A phenylalanine on a helix, next to a sheet rich in hydrophobic side chains, was the landmark of the site on this target, a DUF424 domain-containing protein. The binder was an antibody Fv, varied in a ranked series of mutants. All structures and binding effects here were computed rather than measured, so they may not hold in reality.

Target sequence: MVSSKREGKLYLKVMEVDDGTGIKTVIAICDAELLGKTFREGDKVLAINEEFFKGDLVDTDEVMPYLERAYTALIVGERAVSLALELGLIHPDAIFKISGIPYAQIVRM

Starting Fv: VH: QVQLVQSGAEVKKPGASVKVSCKAFGYTFVFFDMHWVRQAPGQGLEWVGWINPLLVTTNYAQKFQGRVTMTRDTSISTAYMELSRLRSDDTAVYYCARSLIGSVPGAIWGQGTMVTVSS VL: DIQMTQSPSSVSASVGDRVTIACRASESIGKNLNWYQQRPGKAPQLLIFAASKLQSGVPSRFSGSGSGTDFTLTINSLQPEDFATYYCQQYSYRPSTFGGGTKLEIK

Folding the sequences together gives this model.
Amino acid sequence: MVSSKREGKLYLKVMEVDDGTGIKTVIAICDAELLGKTFREGDKVLAINEEFFKGDLVDTDEVMPYLERAYTALIVGERAVSLALELGLIHPDAIFKISGIPYAQIVRM
Amino acid sequence: QVQLVQSGAEVKKPGASVKVSCKAFGYTFVFFDMHWVRQAPGQGLEWVGWINPLLVTTNYAQKFQGRVTMTRDTSISTAYMELSRLRSDDTAVYYCARSLIGSVPGAIWGQGTMVTVSS
Amino acid sequence: DIQMTQSPSSVSASVGDRVTIACRASESIGKNLNWYQQRPGKAPQLLIFAASKLQSGVPSRFSGSGSGTDFTLTINSLQPEDFATYYCQQYSYRPSTFGGGTKLEIK
Repeated sequence: MVSSKREGKLYLKVMEVDDGTGIKTVIAICDAELLGKTFREGDKVLAINEEFFKGDLVDTDEVMPYLERAYTALIVGERAVSLALELGLIHPDAIFKISGIPYAQIVRM
Repeated sequence: QVQLVQSGAEVKKPGASVKVSCKAFGYTFVFFDMHWVRQAPGQGLEWVGWINPLLVTTNYAQKFQGRVTMTRDTSISTAYMELSRLRSDDTAVYYCARSLIGSVPGAIWGQGTMVTVSS
Repeated sequence: DIQMTQSPSSVSASVGDRVTIACRASESIGKNLNWYQQRPGKAPQLLIFAASKLQSGVPSRFSGSGSGTDFTLTINSLQPEDFATYYCQQYSYRPSTFGGGTKLEIK
């Protein structure tokens, strides 16, 4: 049985990172059930690394304020990508897949 | 102290391969993309490609497609660029440069690795 | 790919001169432009980011301006250590691309 605590939820990790020009907010979001998994398609590998993705377990409606502040975000999974698409934060042509798992990056300018 | 340290100079014959390493210090390796940029003697900067060390996804400039492979080893915070079927016009200094994931190279560059291709 | 055109390709100037280097993008890139200085035998060093923001530790005689397609780097009161090649780089579109460079020679 899948844990009910993770059903329909996302992991949200908020990081403050110095890129050499200043502190930037970096967000990692993944569908909760994908954490720690690795997907492979030819030479491409999508590794949902816990160090980068294991943050707070949240509902979809809790993510919006953080996405609005992020300098860049890495978004992985059907649920997470669909949310970003619905919010108008990504274009459908900017969604990529590895082994059927969609992902996208947001960069604010 | 944030730093990128590259492997030493290489001298190769035409037709050989070279693999350049770039070891990262002072930051969380998987938070940043690694770009490779080369510079032939007396010439400008030429982008070779990048690797996302978290996703292990790559993008190569068209002229290098099929000859270049970018990899990484996250356990030792090291990125690699391998260029095969070397020609004399591949003689250049090869730089690694860090960018935030989804961004562009900025302030942090390796010291460069001279690769000389001669008979 | 976005083409970045730098001009002039080289310039000779004297210590104390004011030098202006131009960079033009083939499409609008907003303010998403970096300027680098490369001294002989060294890796490029970031001078200006976001078209006009001075990187920490860079002397105030350097300044950047522009938006859209036309950008300039200005060096006021040229110093002997400014002998280098200068590159612009756009980062609005992938792949990120560099200008062809401007070599500054000091007489």

Numbering runs sequentially along each chain and follows no antibody scheme. In the starting model, the landmark, target Phe52, was contacted by heavy-chain Phe31, Leu54 and Ile101, one from each heavy-chain CDR. CDR-H1 also lay along target Met15 to Asp19, while the light chain made peripheral contacts. Each mutant was compared with the parent sequence, meaning the best design up to that point.

## Mutant 1: heavy-chain 56 and 101

Mutating heavy-chain valine 56 to leucine and isoleucine 101 to asparagine gave a predicted gain. In CDR-H2, the longer Leu56 kept target Val45 and also reached Ala47. In CDR-H3, Ile101 had packed against target Phe52 and hydrogen-bonded through its backbone to Thr72, whereas Asn101 only grazed Arg108.

The pose shifted. CDR-H2 gave up some packing, but heavy-chain Val2 met target Gly20, heavy-chain Tyr27 met target Asp19, and heavy-chain Thr28 paired backbones with target Asp18. Neither mutation could be credited alone, and both were carried forward.

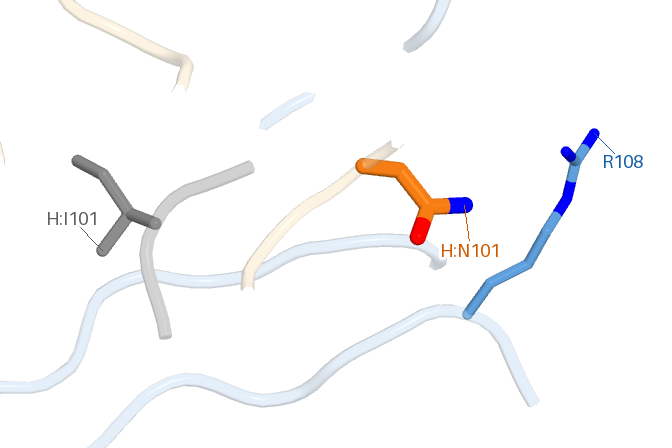
Heavy-chain isoleucine 101 to asparagine near target Arg108, with the old binder laid onto the new pose, the old side chain gray, the new one orange and target residues blue. Dashes in these pictures mark polar contacts in a single prediction; the text goes by what most predictions agree on, which may be fewer bonds.

## Mutant 2: light-chain 94

Light-chain arginine 94 to leucine was predicted to strengthen binding and joined the parent sequence. This CDR-L3 position went from packing against target Phe96 to brushing it, while heavy-chain Thr28 picked up target Val17. An uncharged side chain may be easier to place beside a phenyl ring, but the contacts did not clearly explain the gain.

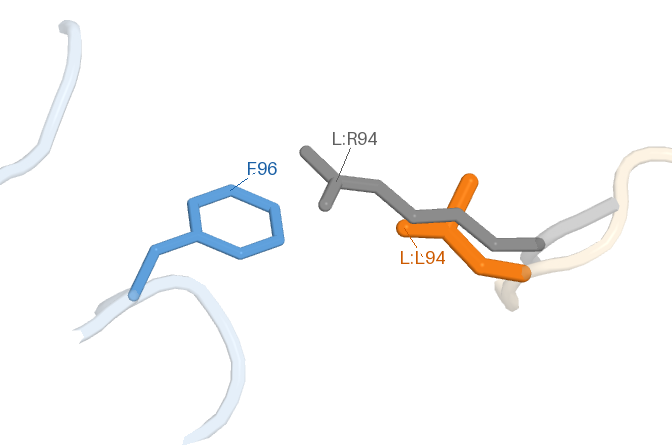
Light-chain arginine 94 to leucine beside target Phe96.

## Mutant 3: heavy-chain 27

A large predicted loss followed from heavy-chain tyrosine 27 to valine. The CDR-H1 tyrosine had rested against target Asp19, and the mutant could not be placed reliably on the target. Valine may have been too short to reach that loop or to support the shape of CDR-H1. Tyrosine stayed.

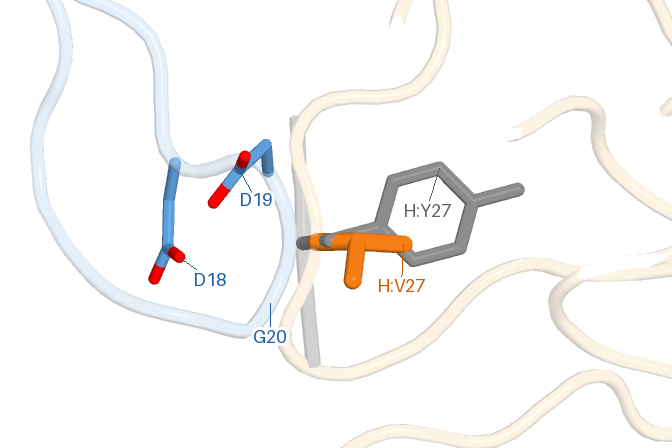
Heavy-chain tyrosine 27 to valine, with target Asp18, Asp19 and Gly20.

## Mutant 4: heavy-chain 32 and light-chain 50

Together, heavy-chain phenylalanine 32 to valine and light-chain alanine 50 to tryptophan were predicted to diminish binding sharply. The phenylalanine had packed against target Asp19, and the CDR-L2 alanine had just reached target Met109. No dependable pose emerged afterward. Removing one ring, crowding in another, or both could have been responsible, and neither mutation was kept.

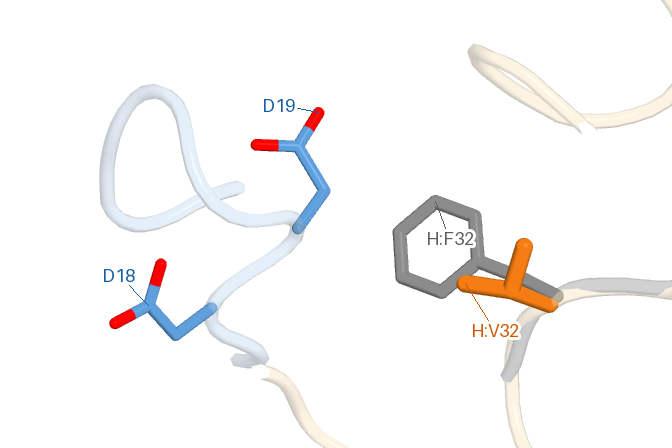
Heavy-chain phenylalanine 32 to valine near target Asp18 and Asp19.

## Mutant 5: heavy-chain 32

For heavy-chain phenylalanine 32 to tryptophan, the predicted effect was negative. Tryptophan retained target Asp19 and added Val17, so the contacts alone did not account for the loss. The larger ring perhaps fitted less comfortably against this strand and loop. The parent sequence kept phenylalanine.

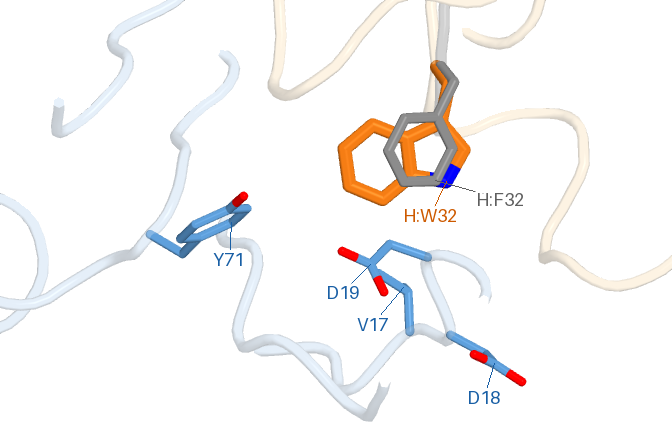
Heavy-chain phenylalanine 32 to tryptophan among target Val17, Asp18, Asp19 and Tyr71.

## Mutant 6: heavy-chain 28 and 54

Heavy-chain threonine 28 to asparagine, paired with leucine 54 to isoleucine, was predicted to boost binding. Asn28 preserved threonine's contact with target Val17 and its hydrogen bonds to the Asp18 backbone, and added packing against Asp18. Ile54 held target Phe52 and Leu74 but let go of Phe53. Elsewhere, heavy-chain Asp33 gained a hydrogen bond to target Gln105. Either mutation might have improved the fit, and both entered the parent sequence.

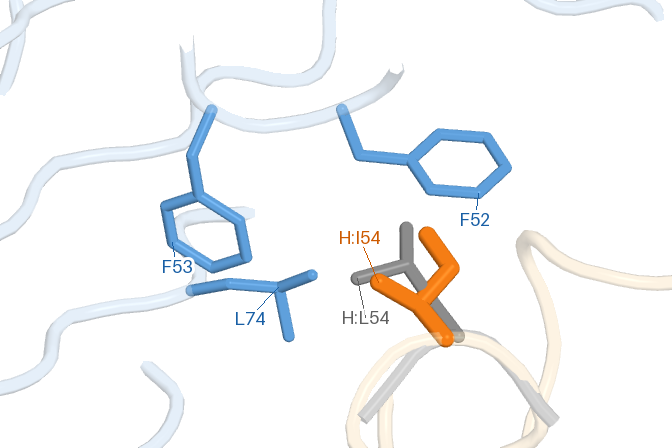
Heavy-chain leucine 54 to isoleucine, with target Phe52, Phe53 and Leu74.

## Mutant 7: light-chain 91

Changing light-chain tyrosine 91 to glutamate brought a large predicted loss and was not kept. Neither residue made a consistent target contact from this CDR-L3 position. Yet heavy-chain Asp33 lost target Gln105, and heavy-chain Asn101 lost target Tyr71 and Arg108, although heavy-chain Thr58 gained a hydrogen bond to target Lys44. The tyrosine plausibly braced the heavy-chain loops in a way that a charged, flexible side chain could not.

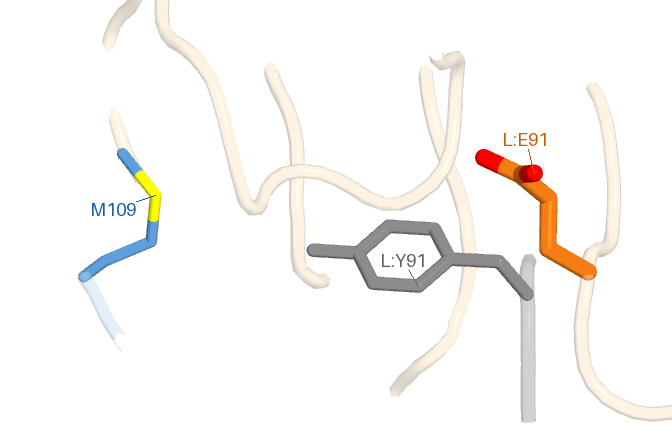
Light-chain tyrosine 91 to glutamate, shown with target Met109.

## Mutant 8: heavy-chain 31

Heavy-chain phenylalanine 31 to methionine was predicted to weaken binding greatly. Methionine still touched target Met15 and Val17 but exchanged Phe52 for Val26. The heavy chain also lost its backbone pairing with target Asp18 and packing at Asp19 and Gly20. A rigid ring seemed better able to bridge the target's strand and helix, and phenylalanine remained.

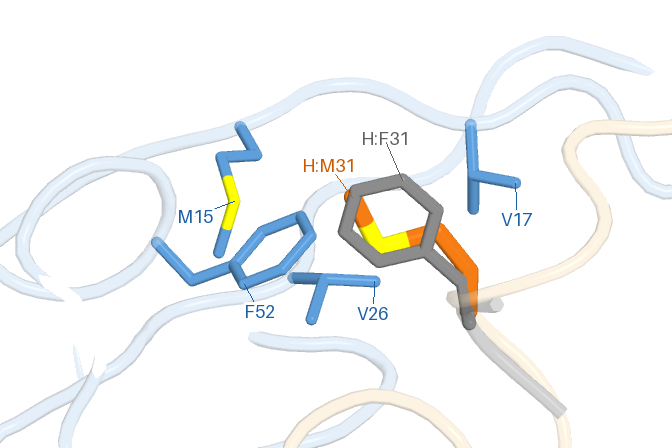
Heavy-chain phenylalanine 31 to methionine among target Met15, Val17, Val26 and Phe52.

## Mutant 9: heavy-chain 33 and light-chain 91

With heavy-chain aspartate 33 to asparagine and light-chain tyrosine 91 to glycine, the predicted effect was strongly negative. Asparagine preserved the hydrogen bond to target Gln105, and glycine, like tyrosine, had no lasting target contact. Farther away, heavy-chain Asn28 lost target Val17 and its backbone pairing with Asp18. Loss of support from the tyrosine would fit mutant 7, though removing the aspartate's charge could also have mattered. Both mutations were dropped.

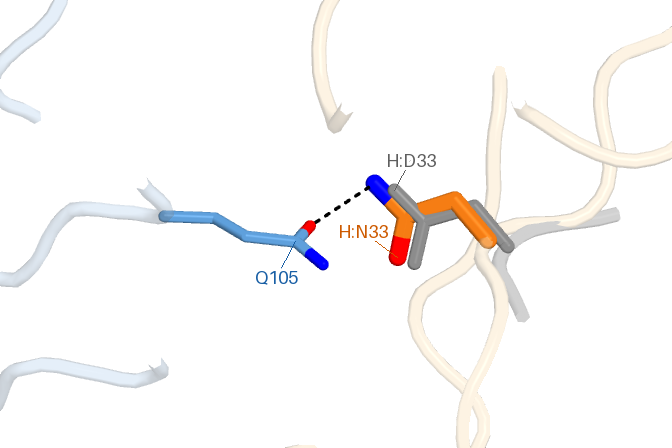
Heavy-chain aspartate 33 to asparagine beside target Gln105.

## Mutant 10: tryptophan at heavy-chain 101

Heavy-chain asparagine 101 to tryptophan produced a predicted loss. In the parent sequence, Asn101 by now hydrogen-bonded to the backbones of target Tyr71 and Arg108 and packed against Tyr71 and Val107. Tryptophan instead reached the hydrophobic patch of target Met15, Val26, Phe52 and Leu74, with a backbone hydrogen bond to Thr72. The pose moved, and heavy-chain Val2, Tyr27 and Asn28 lost packing on the target. That cost apparently outweighed the new burial, so asparagine stayed.

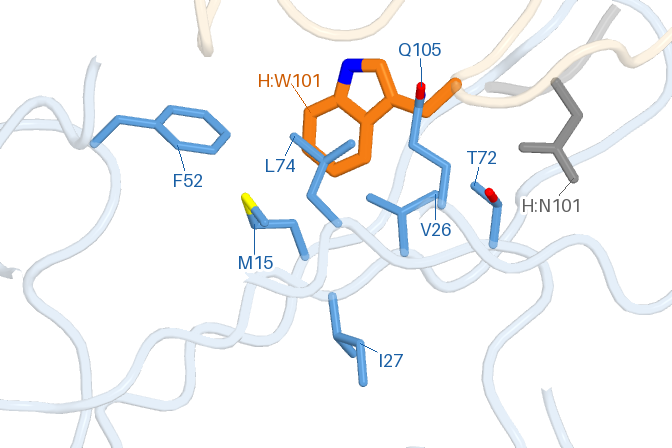
Heavy-chain asparagine 101 to tryptophan near target Met15, Val26, Phe52, Thr72 and Leu74, with the old binder laid onto the new pose.

## Mutant 11: tyrosine at heavy-chain 101

Mutating heavy-chain asparagine 101 to tyrosine was predicted to diminish binding and was also set aside. The ring traded asparagine's hydrogen bonds for packing against target Val26, Phe52 and Leu74. Again the pose shifted and the same heavy-chain residues lost contacts. Isoleucine, tryptophan and tyrosine had all reached target Phe52, suggesting that hydrophobic side chains here drew the Fv into a less favorable position.

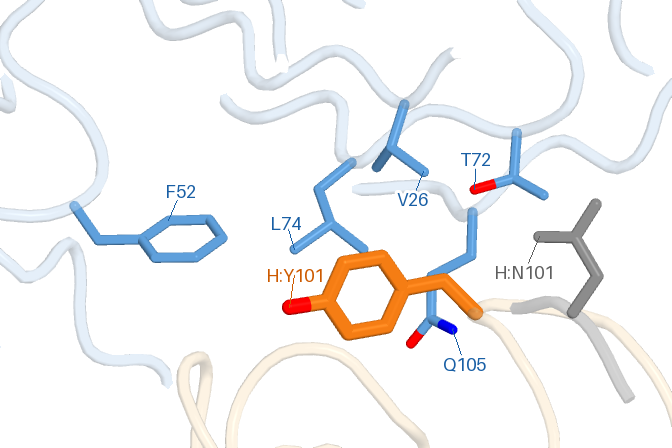
Heavy-chain asparagine 101 to tyrosine near target Val26, Phe52 and Leu74, with the old binder superimposed on the new pose.

## Mutant 12: heavy-chain 28 and 54

Heavy-chain asparagine 28 to threonine and isoleucine 54 to valine left predicted binding about the same, and the parent sequence stood. Thr28 kept the hydrogen bonds to target Asp18 without packing against it, and Val54 still covered target Phe52 and Leu74. Since this mutant differed from mutant 2 only in having valine at heavy-chain 54, the gain in mutant 6 probably owed more to a beta-branched residue there than to asparagine.

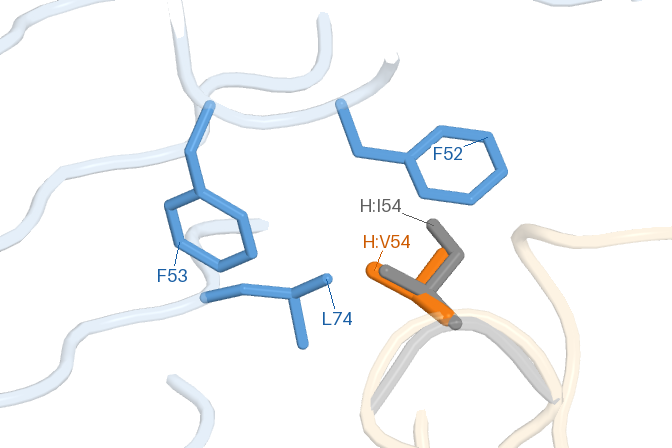
Heavy-chain isoleucine 54 to valine, with target Phe52, Phe53 and Leu74.

## Mutant 13: heavy-chain 100 and 102

Combining heavy-chain leucine 100 to isoleucine with glycine 102 to leucine gave a large predicted loss. Leu100 had skimmed target Tyr71 and Met109, while Ile100 held no stable contact. Leu102 turned glycine's faint contacts into packing against target Thr72 and Gln105, plus a backbone hydrogen bond to Gln105. However, heavy-chain contacts along target Asp18 to Gly20 were lost. Extra bulk or reduced flexibility in CDR-H3 may have been the cause, and neither mutation was retained.

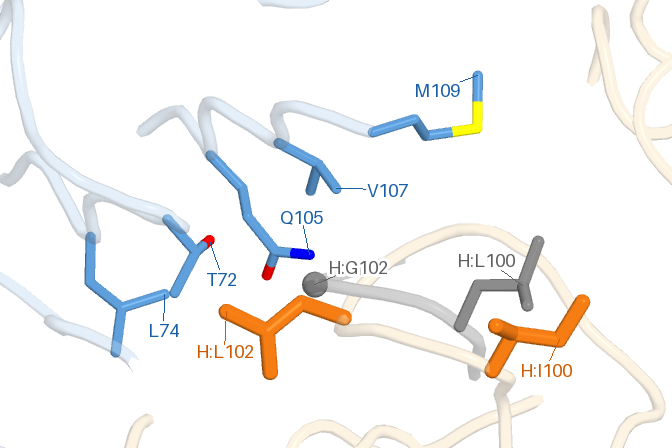
Heavy-chain glycine 102 to leucine and leucine 100 to isoleucine, with target Thr72, Leu74, Gln105, Val107 and Met109.

## Mutant 14: heavy-chain 56

The predicted effect of heavy-chain leucine 56 to methionine was neutral. Both side chains lay against target Val45 and Ala47, so this strand surface appeared to accept either a branched or a straight hydrophobic chain. Leucine remained in the parent sequence.

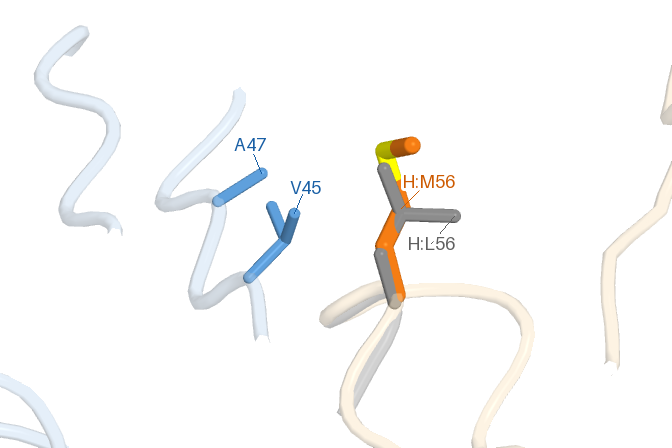
Heavy-chain leucine 56 to methionine beside target Val45 and Ala47.

## Mutant 15: heavy-chain 28 and light-chain 91

Heavy-chain asparagine 28 to serine with light-chain tyrosine 91 to glycine was predicted to weaken binding severely. Serine kept the hydrogen bonds to target Asp18 but lost the packing on Val17 and Asp18. Light-chain position 91 still had no persistent target contact, yet heavy-chain hydrogen bonds to target Gln105 and Arg108 vanished, as in mutant 7. That resemblance pointed to the missing tyrosine without clearing serine. Neither mutation was carried forward.

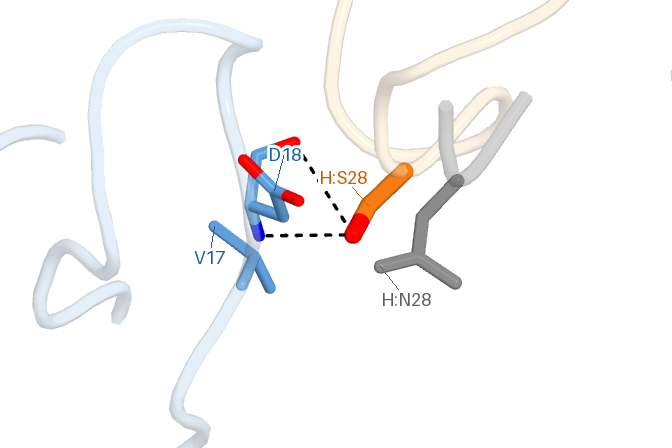
Heavy-chain asparagine 28 to serine next to target Val17 and Asp18.

## Mutant 16: heavy-chain 50 and 103

After heavy-chain tryptophan 50 to tyrosine and serine 103 to glycine, predicted binding was essentially unchanged. The smaller Tyr50 only grazed target Phe96, where tryptophan had packed. Gly103 kept serine's light touch on target Val107 but not on Gln105, and light-chain Phe49 lost target Met109. These contacts seemed to tolerate some loosening, and the parent sequence was retained.

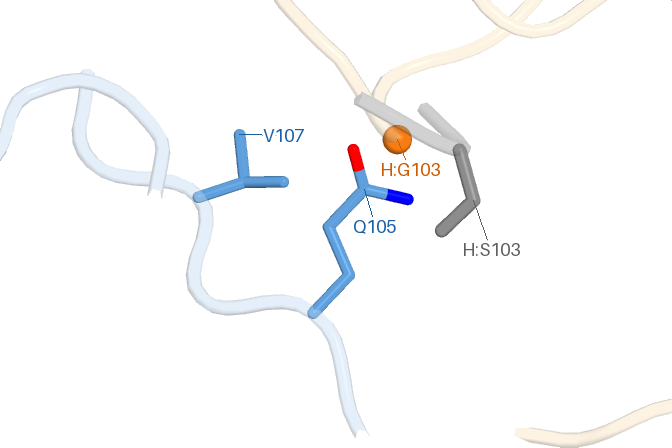
Heavy-chain serine 103 to glycine near target Gln105 and Val107.

## The overall result

The best design was mutant 6, a large predicted gain over the start. It carried heavy-chain Asn28, Ile54, Leu56 and Asn101, together with light-chain Leu94.

Final Fv: VH: QVQLVQSGAEVKKPGASVKVSCKAFGYNFVFFDMHWVRQAPGQGLEWVGWINPILLTTNYAQKFQGRVTMTRDTSISTAYMELSRLRSDDTAVYYCARSLNGSVPGAIWGQGTMVTVSS VL: DIQMTQSPSSVSASVGDRVTIACRASESIGKNLNWYQQRPGKAPQLLIFAASKLQSGVPSRFSGSGSGTDFTLTINSLQPEDFATYYCQQYSYLPSTFGGGTKLEIK

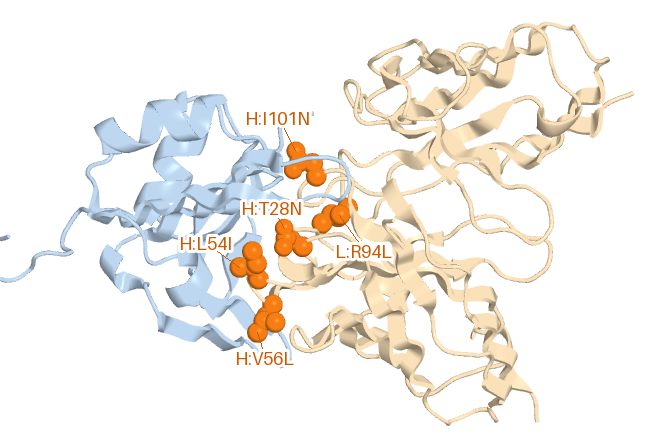
The whole final complex, with the target pale blue, the binder pale orange and side chains that differ from the start as orange spheres.

The predictions favored a binder that held target Val17 to Gly20 while covering the hydrophobic surface around target Phe52. In the heavy chain, that meant aromatic Tyr27, Phe31 and Phe32, with asparagine or threonine at 28 hydrogen-bonding to the target backbone. CDR-H2 did best with isoleucine or valine at 54 against target Phe52 and Leu74, and leucine or methionine at 56 over target Val45 and Ala47. In CDR-H3, a small polar asparagine at 101 was preferred, bonding to the backbones of target Tyr71 and Arg108. In the light chain, the predictions favored leucine over arginine at 94, and tyrosine at 91, probably as internal support.

They disfavored replacing that tyrosine or the CDR-H1 aromatics, putting large rings at heavy-chain 101, and combining heavy-chain Ile100 with Leu102. Above all, they argued against adding hydrophobic contact elsewhere at the expense of the hold on target Val17 to Gly20.